# Fitting a helical minibinder to an LprI-like domain

How can a small helical protein cover a strip of greasy and aromatic side chains while also satisfying the polar groups beside it? That was the problem posed by this site on a lysozyme inhibitor LprI-like N-terminal domain-containing protein from Gammaproteobacteria. Nonpolar surface calls for a close fit, whereas exposed backbone needs hydrogen-bond partners once water is displaced.

Target sequence: MKKLILFGVISGGILFWSIHLQADNFDCRNAATQTEINQCVYQDFQQKDEELNHIYQQYYAKLEGVRKDQLKQAQLVWINFRDLSCQYEADYYQGGSLAPMVYSSCLKDKTTERISDLKNYIALY

Starting binder: MTKLEKVRELKKEAREKYLEEAEKILKRPGFSDKTMKEKAKELEKLADPYGYVMDKLSELEEEAKQ

Backbone model:
């Protein structure tokens, strides 16, 4: 559920560096079990989330004054709506092995729709 | 294609088909308890055969590595 992306300040920075690389380098070409598929669907969402942040920043940079604040507030509320809505759907599976796949798939789909909306804003600007 | 390569391709195809069909189920709109109950039943009916088929393909993959 939480992704640990800490580089710890402890000795063994190499060890924390390795942990970070292992989490980012999970190979989905051979995913077979539901647990492995769940990780891969989450990685698909992470890729969309990175794209969303890029598109958001691109549009944010074009705006001035109060329009920046309006976009920022809309985006923050939208992120919270996405996360709560997808948790609501996933909780119907009561924490079974399918719940993480439902959650991550929902996050990916909603994020993909938001990317499209922001791209449309940019195209009209 | 070797036997090992064929089994790996079948595993890839099974995974991709499972995810494609799961996505179709999950994209249907509706937050009602009735709609979510219907989705959950459909997803379980999809996932149970997938688990079985993938377990068998994994056994074949191990045999092909010999």
């Amino acid at each position: 559920m939480k992704k640990l992306i800490l580089f710890g300040v402890i000795s063994g920075g190499i060890l924390f560096w390795s942990i970070h690389l292992q989490a980012d380098n999970f190979d989905c070409r051979n995913a077979a079990t539901q647990t492995e598929i769940n990780q891969c669907v989450y990685q698909d969402f992470q890729q969309k989330d990175e794209e969303l942040n890029h598109i958001y920043q691109q549009y944010y940079a074009k705006l001035e004054g109060v329009r920046k604040d309006q976009l920022k507030q809309a985006q923050l509320v939208w992120i919270n709506f996405r996360d709560l809505s997808c948790q609501y759907e996933a909780d119907y599976y009561q924490g079974g092995s399918l719940a993480p796949m439902v959650y991550s798939s929902c996050l990916k789909d909603k994020t993909t729709e938001r990317i499209s909306d922001l791209k449309n804003y940019i195209a009209l600007y | 294609m070797t036997k090992l390569e064929k089994v790996r391709e079948l595993k890839k195809e099974a995974r991709e088909k499972y995810l494609e069909e799961a996505e179709k189920i999950l994209k249907r709109p509706g937050f009602s308890d009735k709609t979510m109950k219907e989705k959950a039943k459909e997803l379980e009916k999809l996932a149970d055969p997938y688990g079985y088929v993938m377990d068998k393909l994994s056994e074949l993959e191990e045999e092909a590595k010999q």

All structures and binding effects described here were predicted by computation, and none was measured. Each mutant was made from the template, meaning the best design up to that point. Replacements always refer to binder residues.

## Helix 2 and the tyrosine patch

The first mutant combined Lys39Phe and Leu43Ile. Lys39 had grazed target Tyr93, while Leu43 had nestled against target Tyr93, Leu98 and Met101. This was a much poorer predicted binder, with no reliable placement on the target. Isoleucine branches closer to the backbone and may have fitted badly, but its effect could not be separated from that of the phenylalanine.

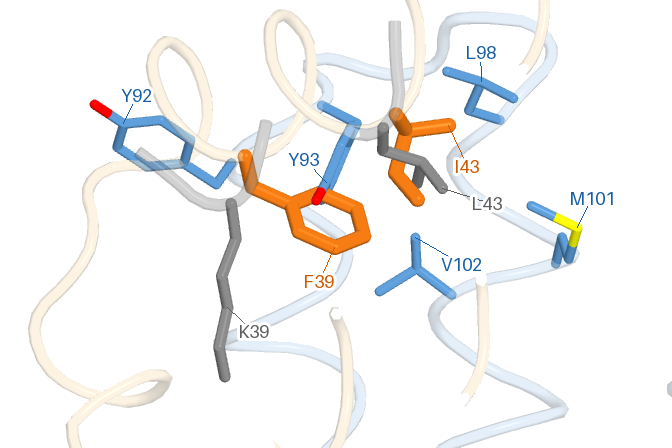
Leu43Ile and Lys39Phe are overlaid on the template's pose, with old side chains gray, new ones orange, and target residues including Tyr93, Leu98 and Met101 blue. Throughout, dashed lines are the polar contacts of just the one model drawn; the discussion ignores those that don't recur across predictions.

Glu44Tyr put an aromatic ring where the glutamate had brushed target Leu98. It was predicted to be very harmful in the starting design, and the docking became uncertain. The glutamate's slight contact did not explain so large an effect.

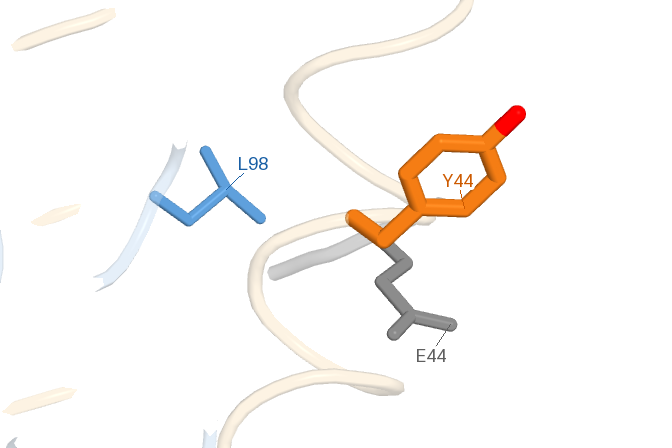
Glu44Tyr is overlaid on the template's pose beside target Leu98.

Glu44Gly removed that same side chain, together with Phe31Tyr in the binder's loop, where Phe31 had rested on target Glu89. A far poorer predicted binder resulted, without a dependable pose. Glycine may have loosened helix 2, or the added hydroxyl may have been hard to accommodate.

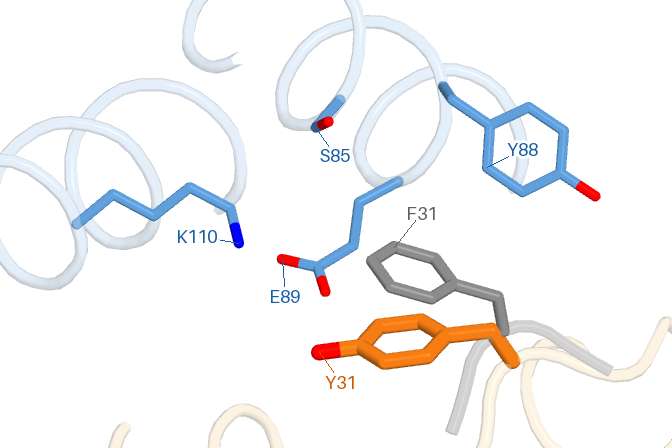
Phe31Tyr is shown with target Ser85, Tyr88, Glu89 and Lys110.

## The target's loop and the neighboring helical surface

Arg15Met changed a helix 1 arginine that had hydrogen-bonded to the backbone of target Arg29 and Ala31 and leaned on Ala31. The replacement was predicted to be strongly harmful, leaving no clear binding mode. Methionine is long and flexible but lacks arginine's side-chain donors, so the lost hydrogen bonds were a likely cause.

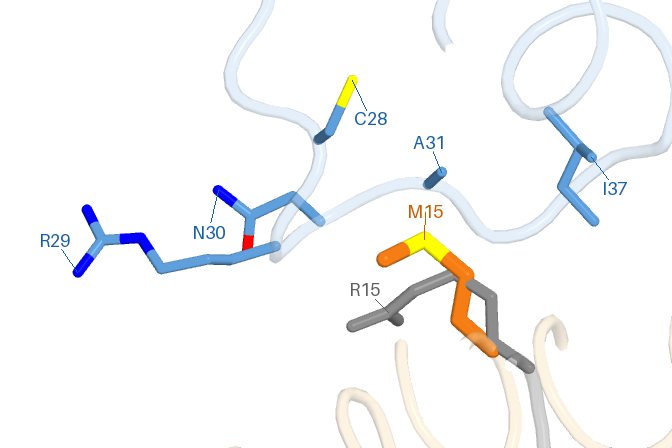
Arg15Met is shown with target Arg29, Asn30, Ala31 and Ile37.

Lys11Met and Lys27His altered helix 1 lysines that had lightly touched target Ala32 and Asp109, respectively. This mutant was a much poorer predicted binder and could not be placed with confidence. Losing positive charge may have mattered, though such faint contacts offered little evidence.

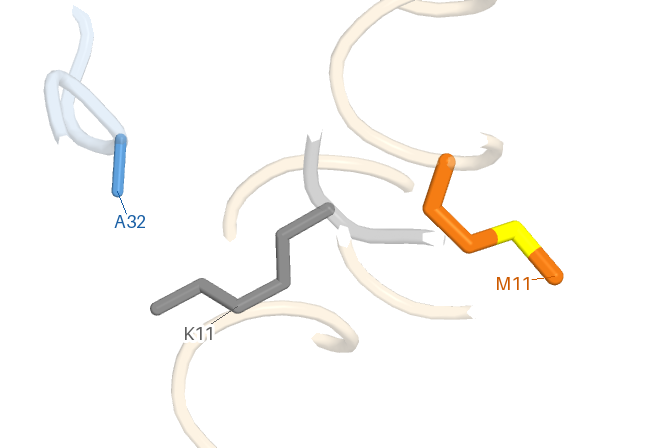
Lys11Met is overlaid on the template's pose near target Ala32.

Ala40Leu enlarged a helix 2 residue that had sat against target Tyr93. Predicted binding was far poorer, and no trustworthy complex emerged. A space suited to a methyl group probably could not hold leucine.

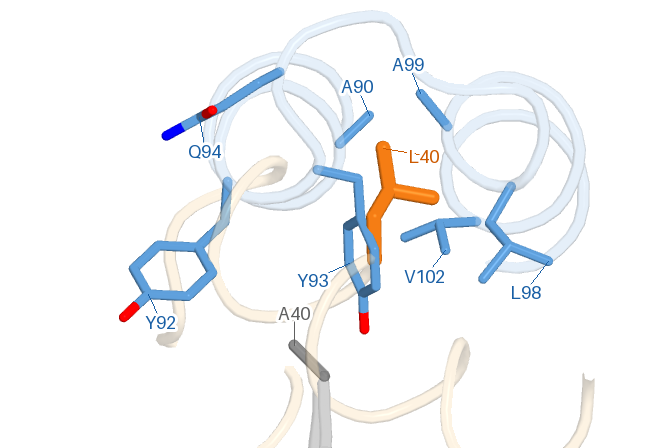
Ala40Leu is overlaid on the template's pose among target Tyr92, Tyr93, Leu98 and Val102.

Leu26Met came paired with Tyr50Met. Leu26, in helix 1, had contacted target Val102. Tyr50, in helix 2, had covered target Ile37 and hydrogen-bonded to the backbone of target Ala32. The pair was predicted to be very harmful, with the binder's position unresolved. Methionine supplies neither tyrosine's ring nor its hydroxyl, which suggested one cause, although either replacement could have been responsible.

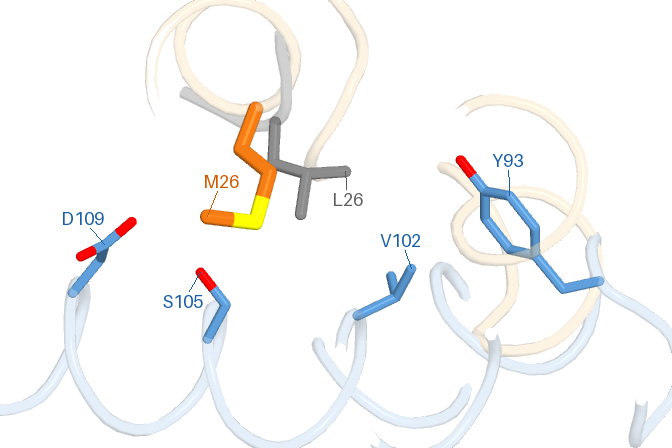
Leu26Met is overlaid on the template's pose near target Tyr93, Val102, Ser105 and Asp109.

Met54Trp changed a helix 2 side chain that had lain against target Ala32. It gave a much poorer predicted binder with no settled pose. A broad, rigid indole may have been unable to follow the target's loop as methionine did.

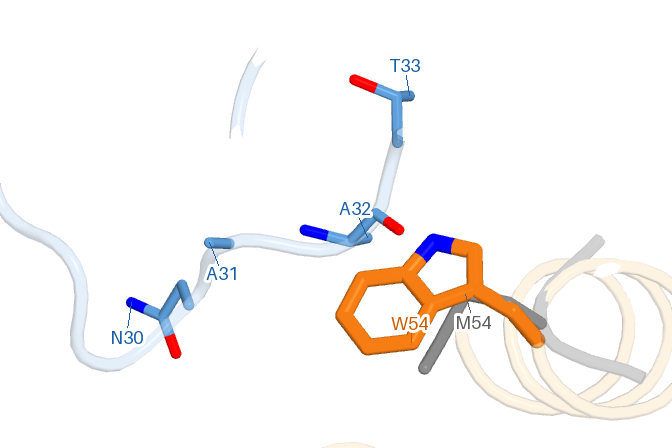
Met54Trp is overlaid on the template's pose beside target Asn30 through Thr33.

Ala40Tyr and Leu43Ile changed neighbors on one face of helix 2. Both original residues had met target Tyr93, and Leu43 had also reached target Leu98 and Met101. The combination was predicted to be severely harmful, and its docking was unreliable. Crowding at position 40 would also fit the Ala40Leu result, but Leu43Ile was never tested alone.

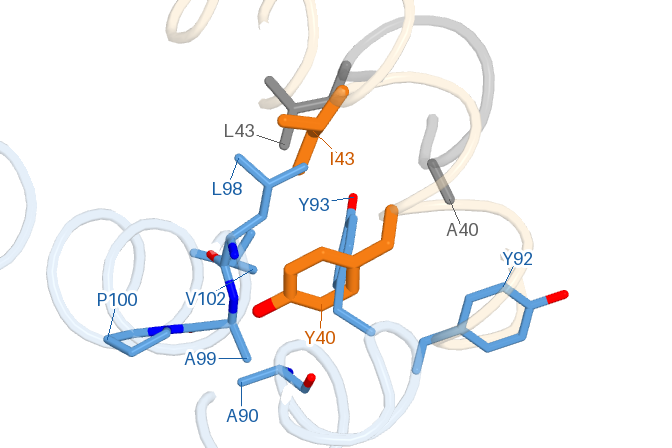
Ala40Tyr and Leu43Ile are overlaid on the template's pose among target Tyr92, Tyr93, Leu98 and Val102.

Arg15Tyr and Met36Arg altered separate patches: Arg15 had bonded to the target's loop backbone, and Met36 of helix 2 had pressed against target Tyr88, Glu89 and Tyr92. The mutant was a far poorer predicted binder, lacking a credible pose. It may have suffered from lost hydrogen bonds, from a charge placed in a packed site, or from both.

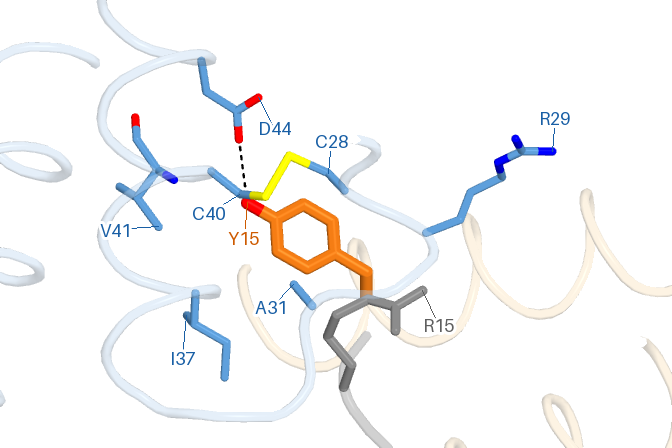
Arg15Tyr is shown with target Arg29, Ala31, Ile37 and Val41.

Arg15Gly removed the side chain that had reached target Arg29 and Ala31. This was predicted to be very harmful, and the complex was poorly defined. Glycine could not span the gap to that backbone, and it probably weakened helix 1 as well.

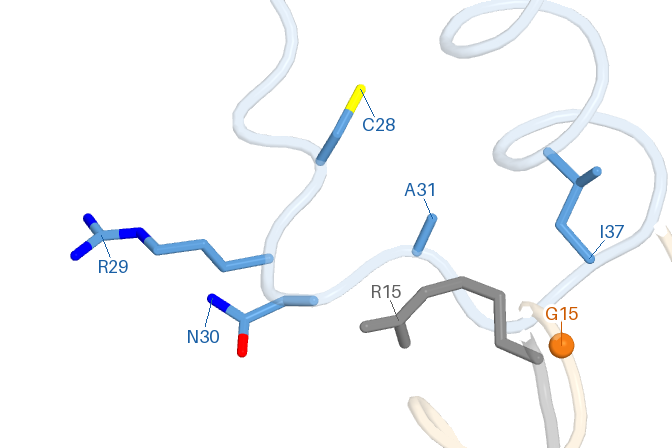
Arg15Gly is shown with target Cys28 through Ala31 and Ile37.

## Around target Met101, Leu98 and Ile37

Ala22Val in helix 1 was combined with Phe31His in the loop. Ala22 had only just reached target Met101, and Phe31 had rested on target Glu89. This mutant was a better predicted binder and became the template, carrying both replacements forward. Val22 now packed against target Met101, His31 merely brushed target Glu89, and binder Met36 lost its contact with target Tyr88. Valine may have filled a small hydrophobic gap, or the more polar histidine may have suited the loop. Neither was tested alone.

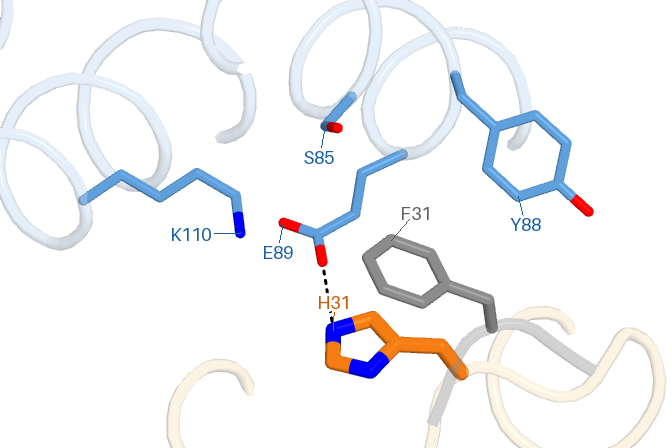
Phe31His is shown with target Ser85, Tyr88, Glu89 and Lys110.

Lys39Pro and Ala47Lys both fell in helix 2, where Lys39 had skimmed target Tyr93 and Ala47 had sat against target Leu98. Relative to the new template, they were predicted to be strongly harmful, and no reliable arrangement was found. Proline may have disrupted the helix, while lysine may have been too large and polar for that hydrophobic contact.

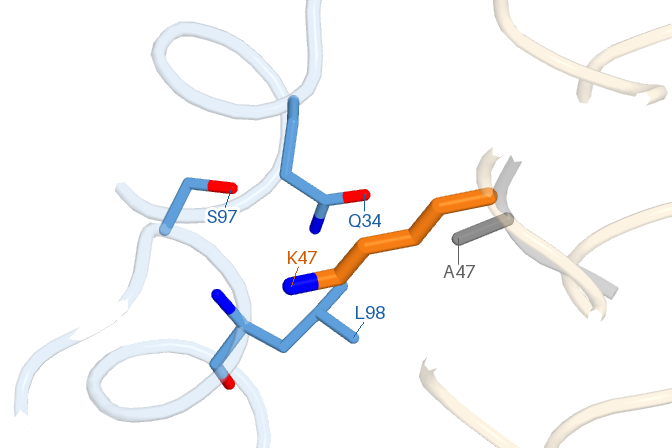
Ala47Lys is overlaid on the template's pose near target Gln34, Ser97 and Leu98.

Tyr18Gly removed a helix 1 side chain that had hydrogen-bonded to target Gln34 and lain across target Gln34 and Ile37. The result was a much poorer predicted binder of uncertain placement. Packing, polar bonding and helix stability probably suffered together.

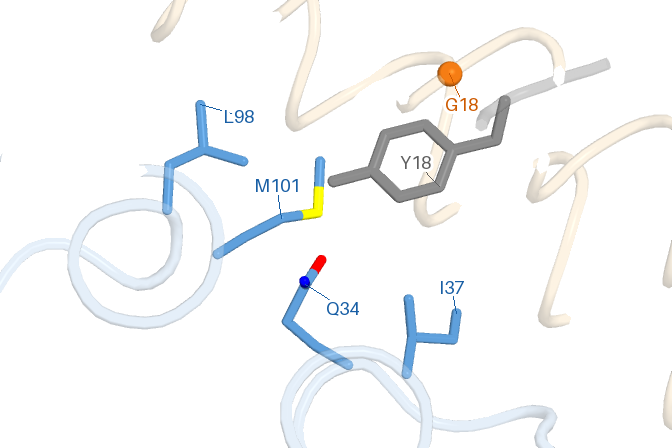
Tyr18Gly is shown with target Gln34, Ile37, Leu98 and Met101.

Arg15Asp and Lys39Gly replaced the arginine at the target's loop and the lysine at the edge of target Tyr93. Predicted binding was far poorer, with no well-defined complex. Short, acidic aspartate could not donate arginine's hydrogen bonds, a plausible cause, though a glycine in helix 2 may also have contributed.

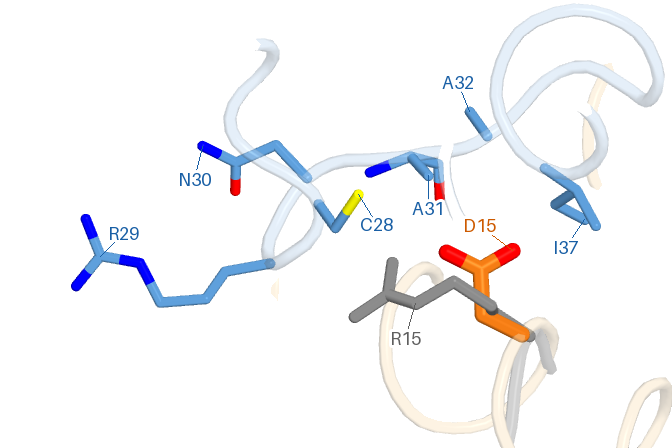
Arg15Asp is overlaid on the template's pose beside target Cys28 through Ala32 and Ile37.

Arg15Tyr was then made alone, at the residue that had bonded to the backbone of target Arg29 and Ala31. It was predicted to be very harmful even without Met36Arg, and the pose was again unresolved. Taken with the methionine, glycine and aspartate mutants, this suggested that the site depended on arginine's combination of reach and hydrogen-bond donors.

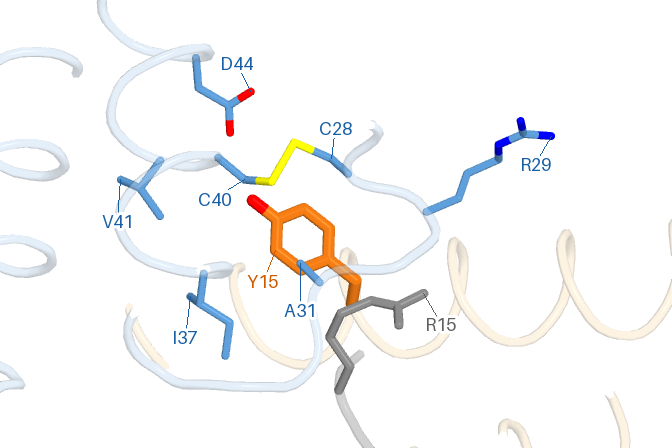
Arg15Tyr is shown with target Arg29, Ala31, Ile37, Cys40 and Asp44.

Leu19Val shortened a helix 1 residue that had made glancing contact with target Ile37. The mutant was a much poorer predicted binder. Val19 now met target Met101, and binder Arg15 and His31 packed against target Ile37 and Glu89, respectively. Binder Glu23 also gained a salt bridge to target Lys108. In helix 2, however, Lys37, Leu43 and Ala47 lost their respective contacts with target Tyr92, Met101 and Leu98. The binder may have shifted to favor helix 1 at the expense of helix 2, so that the new contacts did not repay the losses.

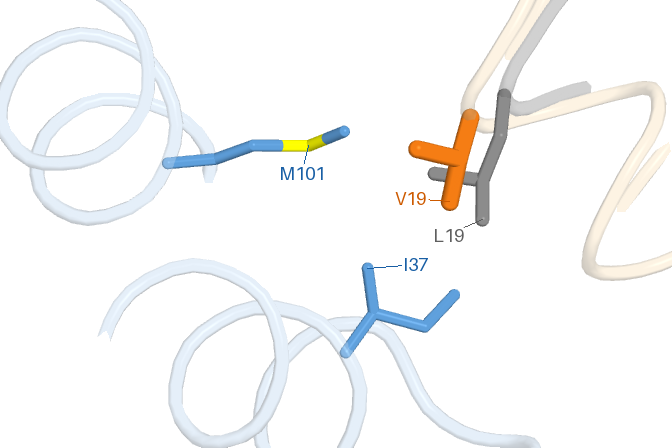
Leu19Val is shown with target Ile37 and Met101.

## The rim of the interface

Arg28Met was paired with Glu44Tyr. Arg28, in the binder's loop, had made no lasting contact with the target, and Glu44 had brushed target Leu98. The pair was predicted to be helpful, and both replacements entered the template. Met28 made no lasting contact either, but Tyr44 lay against target Tyr93 and Leu98 and hydrogen-bonded to the backbone of Tyr93. A ring with a polar tip plausibly suited that mixed surface. Yet Glu44Tyr alone had been predicted to be very harmful in the starting design, so any benefit apparently depended on Met28, Val22, His31 or some combination of them.

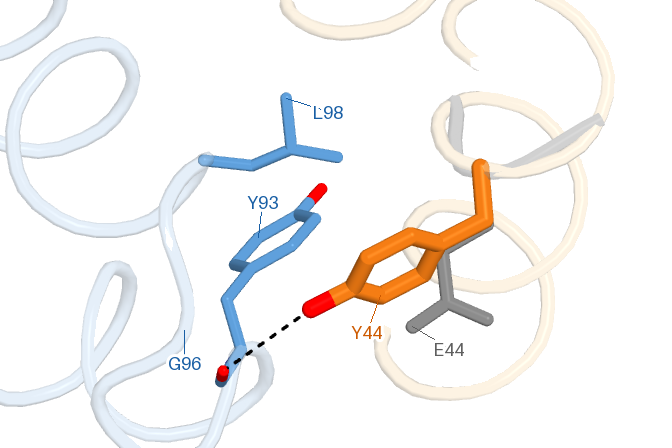
Glu44Tyr is shown with target Tyr93, Gly96 and Leu98.

Pro49Lys changed a helix 2 residue that had no persistent contact with the target. It gave a better predicted binder and was kept. Lys49 likewise stayed out of the interface, so contacts did not explain the gain. Replacing proline restores a backbone amide hydrogen, which may have steadied the helix carrying Tyr50 and Met54.

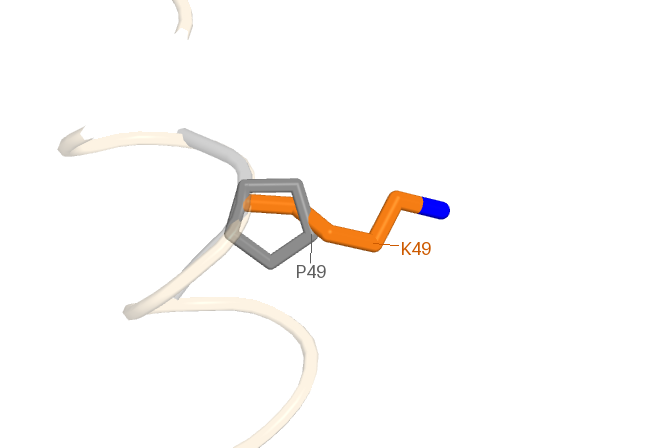
Pro49Lys is shown with no target residue close enough to be drawn.

## The whole interface

The best design carried Ala22Val, Arg28Met, Phe31His, Glu44Tyr and Pro49Lys. It was a far better predicted binder than the starting design. Its confidently modelled interface also included binder Asp33, which packed against and hydrogen-bonded to target Tyr92.

Final binder: MTKLEKVRELKKEAREKYLEEVEKILKMPGHSDKTMKEKAKELYKLADKYGYVMDKLSELEEEAKQ

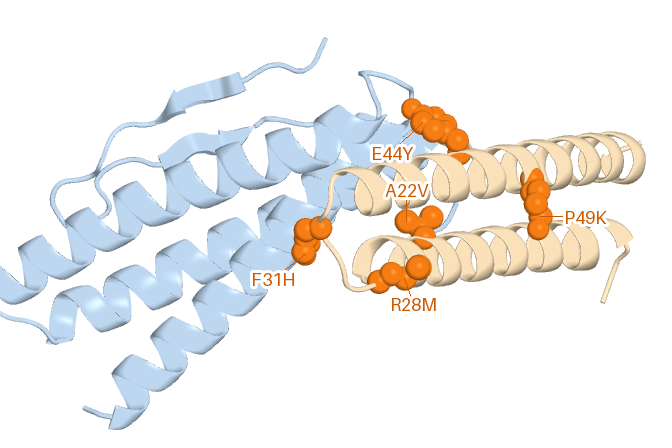
The final complex is shown with the target pale blue, the binder pale orange and the side chains that differ from the start as orange spheres.

At the target's loop and the adjoining Gln34 and Ile37, the predictions favored side chains that both packed and donated hydrogen bonds: arginine at binder position 15 and tyrosines at 18 and probably 50, with flexible Met54 alongside. Across the hydrophobic surface they favored a design with modest nonpolar side chains at binder positions 22, 26, 36 and 43, small alanines at 40 and 47, and leucine retained at 19. Binder Asp33 and Lys37 met target Tyr92. Tyrosine at 44 was favored only in the company of other replacements, and lysine was preferred to proline at 49.

The predictions argued against giving up Arg15 or Tyr18, shortening Leu19, and adding bulk at 40 or 54. Less directly, they also argued against placing charge in the hydrophobic contacts and putting glycine or proline within the helices.